Substitutions in a minibinder against a LACTB2 winged helix domain-containing protein

The target was a bacterial LACTB2 winged helix domain-containing protein, or possibly one domain of it: MVPSGHGEPIVDHVALIDDRIAKHERRKEKIYKLIAEQPRSGFELAQAIWGNVAVTQAFLTLSEVIGHADLLVNEGRVREAKDGEVVRYEATA

The starting binder had 67 residues: NKEEKLIKLIEKIEKLKKKASKEVKGIKKKGGGKSITEVMTAVEKVVRKFLREVRREMKKVLKELEQ

The two are predicted to dock like this:
């Protein structure tokens, strides 16, 4: 069926939203797994995921990982541990 | 009304984002002679501050909408 474009079915928009939610959840779980391997700072997380892009796009990549890590802290799965000026996330279990 | 409050919240967040992004760029530009860890630790503090400020503004608007 060729889409008409008018009022593209609400089902299509729901599927797009579900896909974005699923990608968000996958990213959060990837971040959790990295933290569970070893305590990591926000920069260390971003570097593990994006390599040098963590440096060149620091604001974006750090916002992403810290946002997810903070959700994990709120869920009780991760805690913050300070080592001098460096804040590292670590798994609670 | 609710829509007006949400529009103002979005505008405030965009201003906070621009301010934080400029701070990050400034820290990276002035980071010569420092280790990458020192530079990125300072950048991370700016990002954490930005996220705290956004959350604070969101809480204010949510509280106002509940009234």

All structures and binding effects described here were computed rather than measured.

The first mutant carried R48Y, with the starting design as the baseline. In binder helix 2, R48 lay against target I66 and V87, formed a salt bridge with E80 and hydrogen-bonded to Y89. The predicted hold on the target was looser, and the substitution was dropped. Y48 still met target V87 and hydrogen-bonded to E80, but the Y89 bond and several binder contacts with I66 disappeared. A rigid, neutral ring probably could not replace arginine's reach and charge, even with a new salt bridge from binder R52 to target D70.

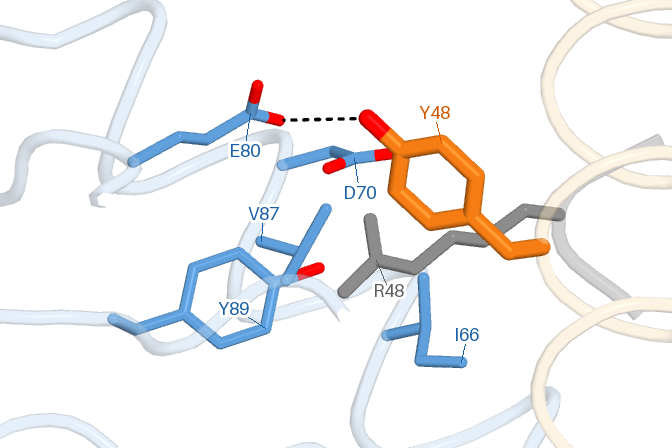
R48Y near target I66, D70, E80, V87 and Y89, with the old side chain gray, the new one orange and target residues blue. Each close-up shows one of several predicted models, with close polar atoms joined by dashes; only those that persist from model to model count as bonds in the text.

In V47T+R48D+F50A, R48 was replaced along with V47, which touched target F59, L62, S63 and I66, and F50, which leaned on target F59. Incorporating these was predicted to reduce affinity sharply, so the baseline stood. The mutant could not be placed reliably on the target. An acid near target E80 and the loss of hydrophobic surface were both plausible causes.

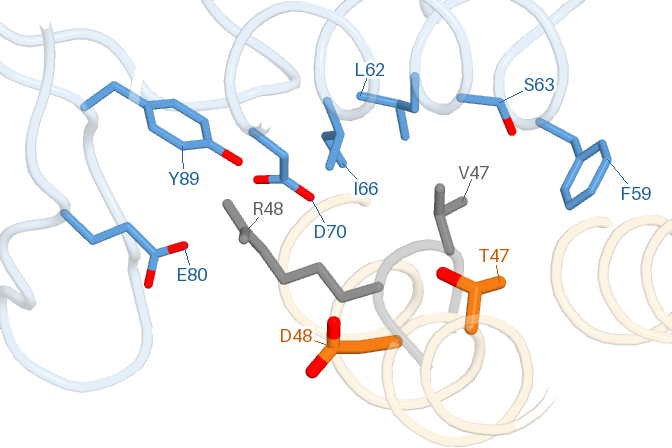
R48D and V47T overlaid on the baseline pose, near target F59, L62, I66, E80 and Y89.

E44L+K45R+R55F altered three charged binder residues. E44 hydrogen-bonded to the backbone of target G42 and F43 and touched I66, while K45 and R55 formed salt bridges with target E85 and D70, respectively. Modelled affinity was severely compromised, and the set was discarded. No dependable pose emerged. Leucine and phenylalanine could not have made the original polar bonds, but the separate effects were unknown.

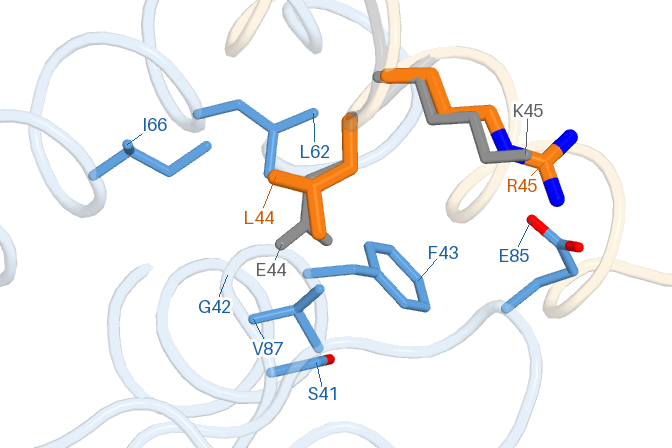
E44L and K45R overlaid on the baseline pose, near target G42, F43, I66 and E85.

S21A replaced a serine in binder helix 1 that only grazed target F59. When it was introduced, predicted binding held steady, and it was not kept. A21 made the same marginal contact, suggesting that the hydroxyl contributed little.

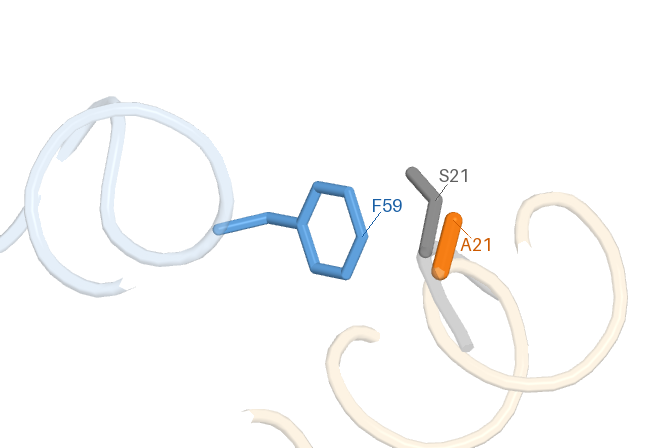
S21A beside target F59.

I36H changed a residue at the start of binder helix 2 that rested against target F43 and V55. The computed hold was looser, so isoleucine stayed. H36 only brushed target F43 and no longer met V55. The flatter, more polar imidazole was probably a poor match for this hydrophobic patch.

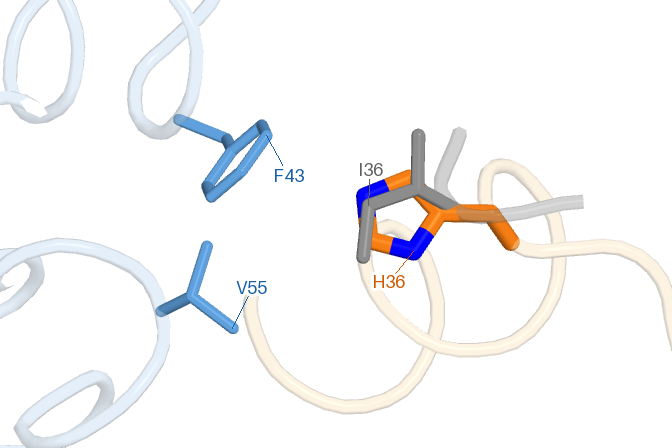
I36H beside target F43 and V55.

S21K+K28R+E44M involved binder S21 at the edge of target F59, binder K28 with its hydrogen bond to the backbone of target V55, and binder E44 with its bonds to target G42 and F43. The combination was expected to reduce affinity and was set aside. K21 reached target F59, and R28 kept the backbone bond while adding packing against target V55. M44 fitted against target S41, G42, F43 and L62 but made no hydrogen bonds, a loss that may have outweighed the extra packing.

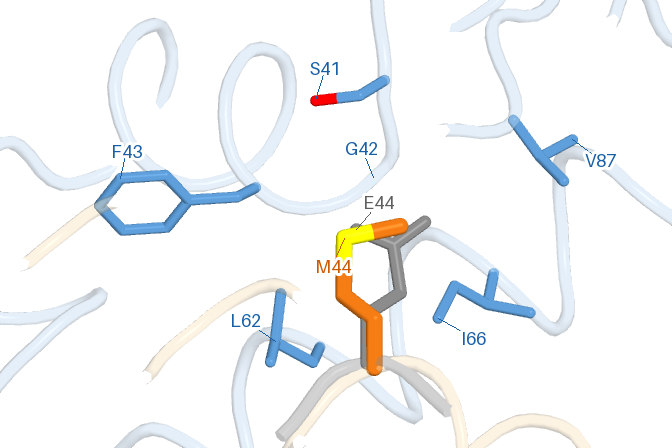
E44M among target S41, G42, F43, L62 and I66.

L51M exchanged a binder helix 2 leucine that touched target I66. Predicted affinity was essentially unaltered, and the baseline remained. M51 met target S63 instead, while binder T41 gained contact with target V86 and some other packing against target I66 and D70 was lost. The site seemed to tolerate another hydrophobic side chain of similar size.

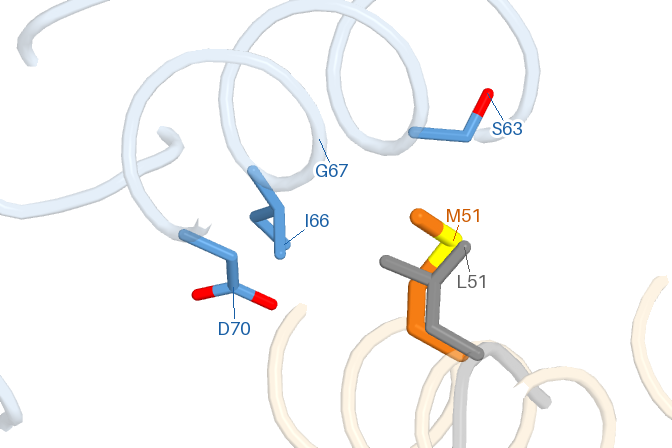
L51M near target S63, I66, G67 and D70.

S35P fell in the binder loop just before helix 2, where the serine had no lasting contact with the target. With proline introduced, predicted binding improved, and this mutant became the baseline. P35 also stayed clear of the target, and the only new contact was between binder T41 and target V86. Proline may have stiffened the entry to the helix, although the contacts alone did not explain the gain.

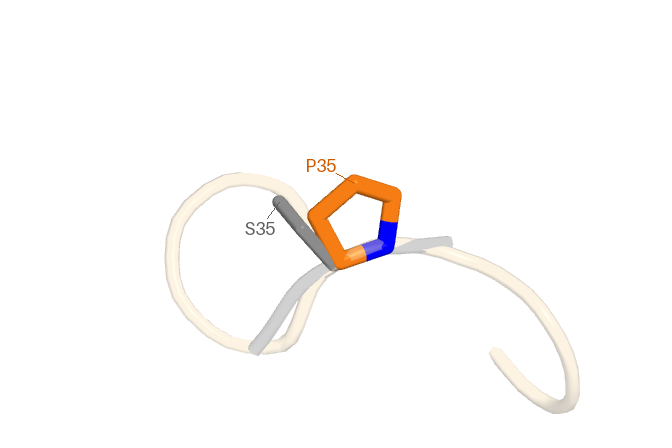
S35P in the binder loop, with no target residue near enough to draw.

S21N returned to the binder serine at the fringe of target F59. The modelled hold was neither tighter nor looser, and the substitution was not adopted. N21 made fuller contact with the target's ring, but this apparently added little.

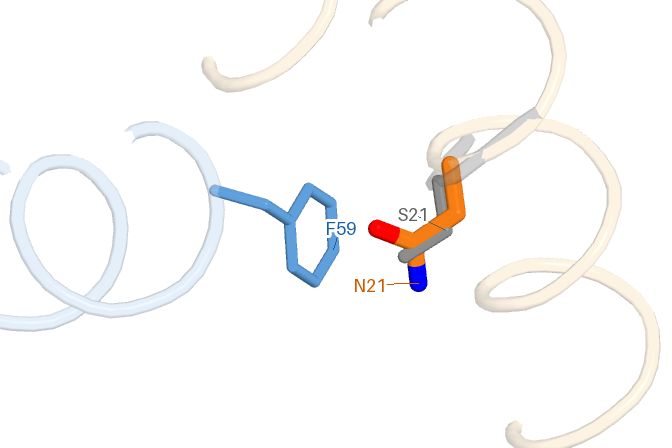
S21N beside target F59.

E11G+S21N+V43A combined that substitution with changes at binder E11, which lay off the interface in helix 1, and binder V43, which touched target L62 from helix 2. Incorporating them was predicted to boost affinity, and all three joined S35P in the baseline. N21 met target F59, and A43 scarcely reached target L62, while binder M40 gained contacts with target A58 and L62. The smaller alanine may have let the methionine settle closer. S21N alone had been neutral, but neither E11G nor V43A was isolated, so the credit belonged to the set.

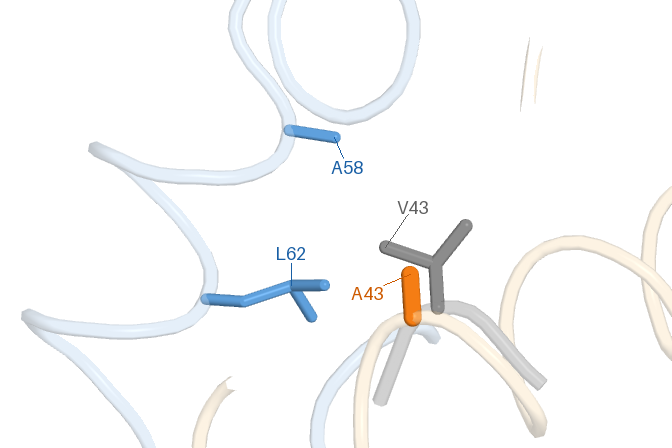
V43A near target A58 and L62.

F50Y+V61T+L65I changed the binder ring next to target F59 and two later helix 2 residues that made no consistent target contact. Computed affinity was about the same, and none was retained. Y50 still lay against target F59, while binder T61 and I65 remained off the interface, which probably explained the lack of effect.

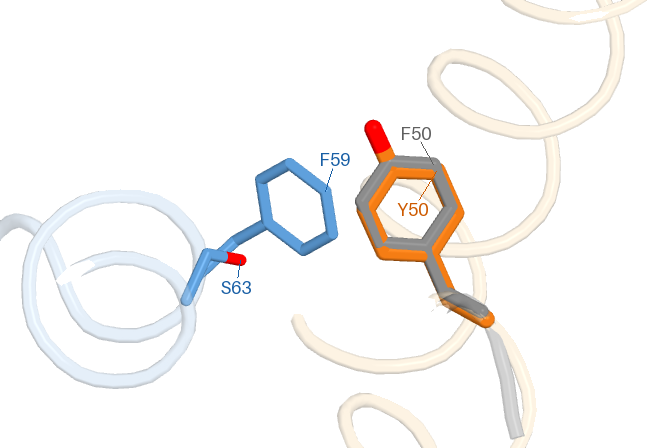
F50Y beside target F59 and S63.

I36V+E44N+R55F came next. In this baseline, I36 touched target V55, E44 bonded to the target backbone at G42 and F43 while lying against L62 and I66, and R55 paired with target D70. Predicted binding declined steeply, and the mutant was rejected. N44 kept both hydrogen bonds but lost its packing, V36 only skimmed target F43 and V55, and F55 found no stable partner. Gains elsewhere, including a restored salt bridge from binder R48 to target E80, did not compensate. Preserving the backbone bonds was apparently not enough when so much else was lost.

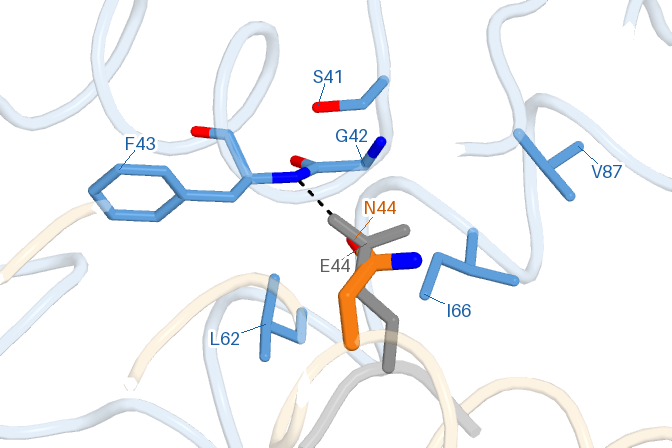
E44N among target G42, F43, L62 and I66.

N21F put an aromatic ring where the binder's asparagine touched target F59. The predicted hold was no tighter or looser, so asparagine stayed. F21 met the same target residue and nothing new, suggesting that extra hydrophobic bulk had little to offer here.

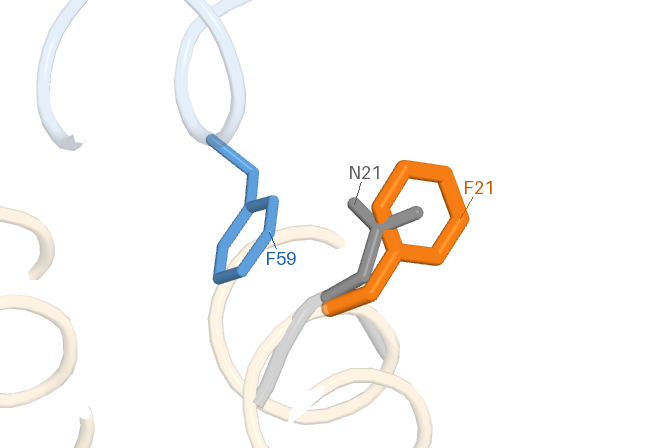
N21F beside target F59.

M40W enlarged the binder helix 2 residue nestled against target F43, A58 and L62. It was computed to reduce affinity and was dropped. W40 kept those partners and added target V55. Binder K28 and V47 also gained contacts, with target A58 and F59 respectively, but binder I36 lost target V55. The contacts did not clearly explain the decline, though the bulky indole may have crowded its neighbor.

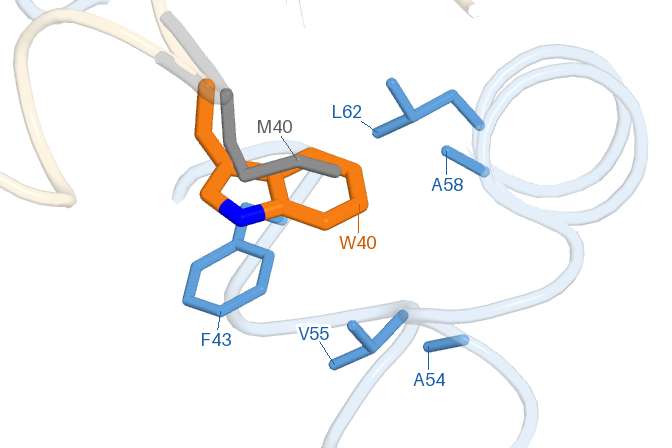
M40W among target F43, A54, V55, A58 and L62.

I10A+F50Y+R55Y replaced binder I10, which lay off the interface, F50, which touched target F59, and R55, which formed the salt bridge with target D70. Predicted affinity was largely unaltered, and the baseline stood. Y50 preserved the ring contact, while A10 and Y55 had no regular target partner. The salt bridge therefore seemed dispensable, at least in this combination.

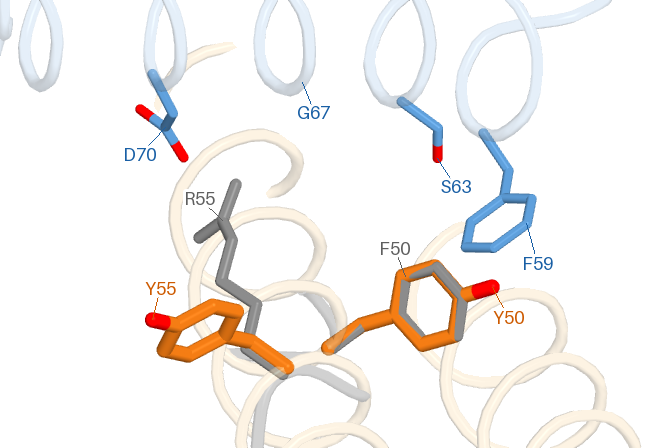
F50Y and R55Y near target F59, S63, G67 and D70.

K17R+E44Q+R55Y changed binder R55 again, together with K17, which lay against target F59, and E44, the partner of the target backbone at G42 and F43. When these were introduced, modelled binding fell far below the baseline, and they were discarded. R17 kept its contact and Y55 made none that lasted. Q44 retained the bond to target G42 and contact with I66 but lost the bond to F43, and binder T41 and K45 both lost target E85. Since R55Y had been tolerated in another set, suspicion fell on the loss of the carboxylate, which can accept hydrogen bonds from adjacent backbone amides.

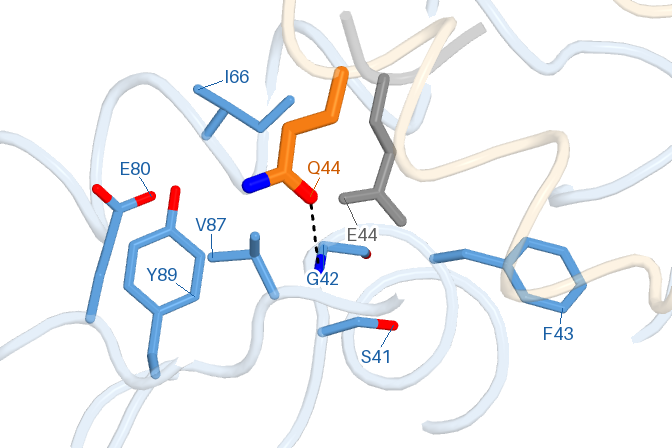
E44Q near target G42, F43, I66, V87 and Y89.

A20L+E44Q+L51W paired the same glutamate replacement with larger residues at binder A20, which touched target F59, and binder L51, which touched target I66. The predicted hold was far looser, and nothing was carried forward. The pose was too uncertain to assign contacts. Crowding by the larger side chains may have compounded the loss of the carboxylate.

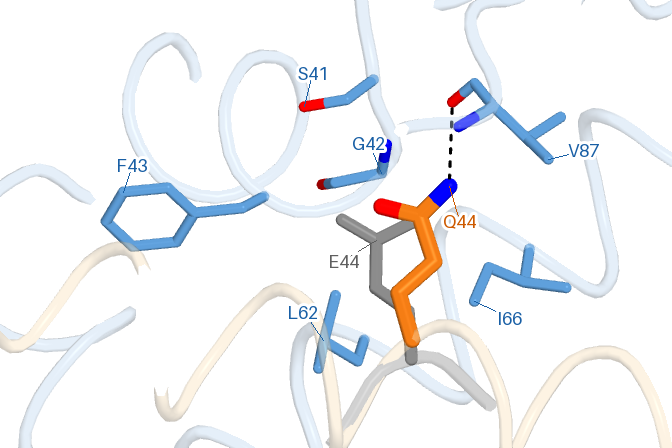
E44Q near target S41, G42, F43, L62 and I66.

F50Y was then tested alone, at the binder ring adjoining target F59. Incorporating it was not expected to alter affinity, and phenylalanine stayed. Y50 made the same contact, as it had in both combinations, so the added hydroxyl appeared to matter little.

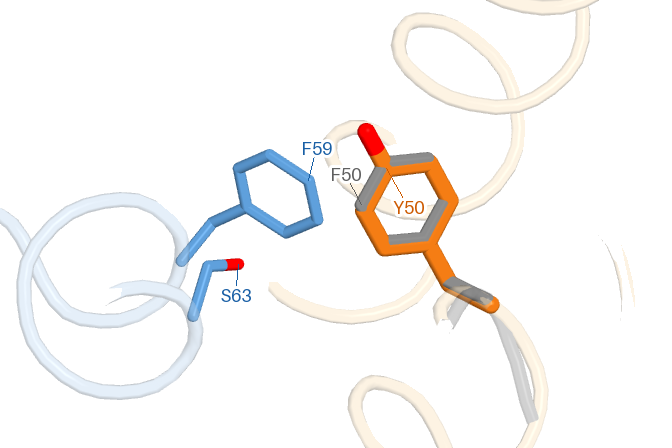
F50Y near target F59 and S63.

N21K replaced the binder asparagine resting on target F59. With lysine introduced, predicted binding held steady, leaving the baseline unchanged. K21 also touched that ring, consistent with a permissive position at the rim of the interface.

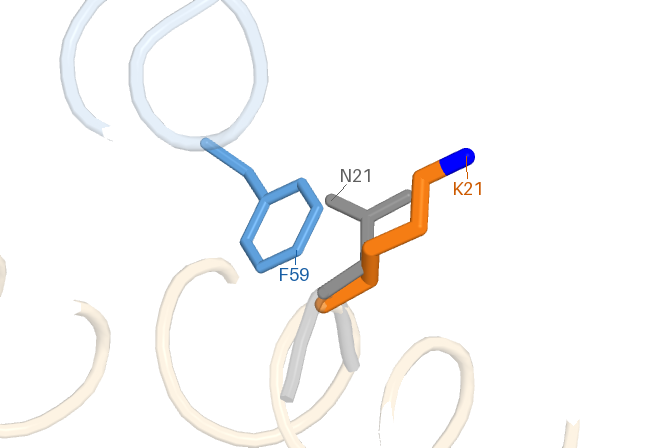
N21K beside target F59.

The best design carried E11G+S21N+S35P+V43A, had a confidently modelled interface and was predicted to bind far better than the start: NKEEKLIKLIGKIEKLKKKANKEVKGIKKKGGGKPITEVMTAAEKVVRKFLREVRREMKKVLKELEQ

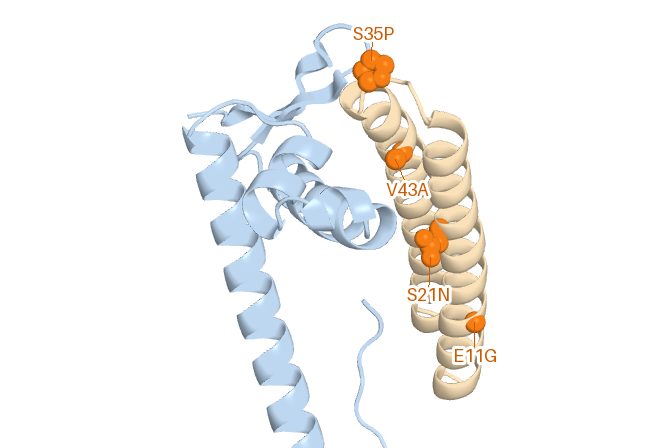
The final complex, with the target pale blue, the binder pale orange and side chains that differ from the start as orange spheres.

The predictions favored a binder whose second helix set polar anchors among moderately sized hydrophobic residues. Binder position 44 appeared to need glutamate, bonded to the target backbone at G42 and F43. Every mutant that replaced it fared worse, although each carried other substitutions too. Arginine was preferred at binder position 48, where it lay along target I66 and V87 and hydrogen-bonded to Y89. Around these anchors, binder I36 covered target V55, binder M40 met target F43, A58 and L62, and binder V47 and L51 shared target I66. Binder K45 and R55 added salt bridges to target E85 and D70, the latter seemingly optional, and binder K28 bonded to the backbone of target V55.

Target F59 was surrounded by binder K17, A20, N21, V24 and F50, with position 21 accepting varied side chains and position 50 either phenylalanine or tyrosine. The predictions also favored proline at binder position 35, and alanine at 43 in the company of E11G and S21N. They disfavored histidine at 36, tryptophan at 40, tyrosine at 48 and combinations that removed the charge at 44 or 48.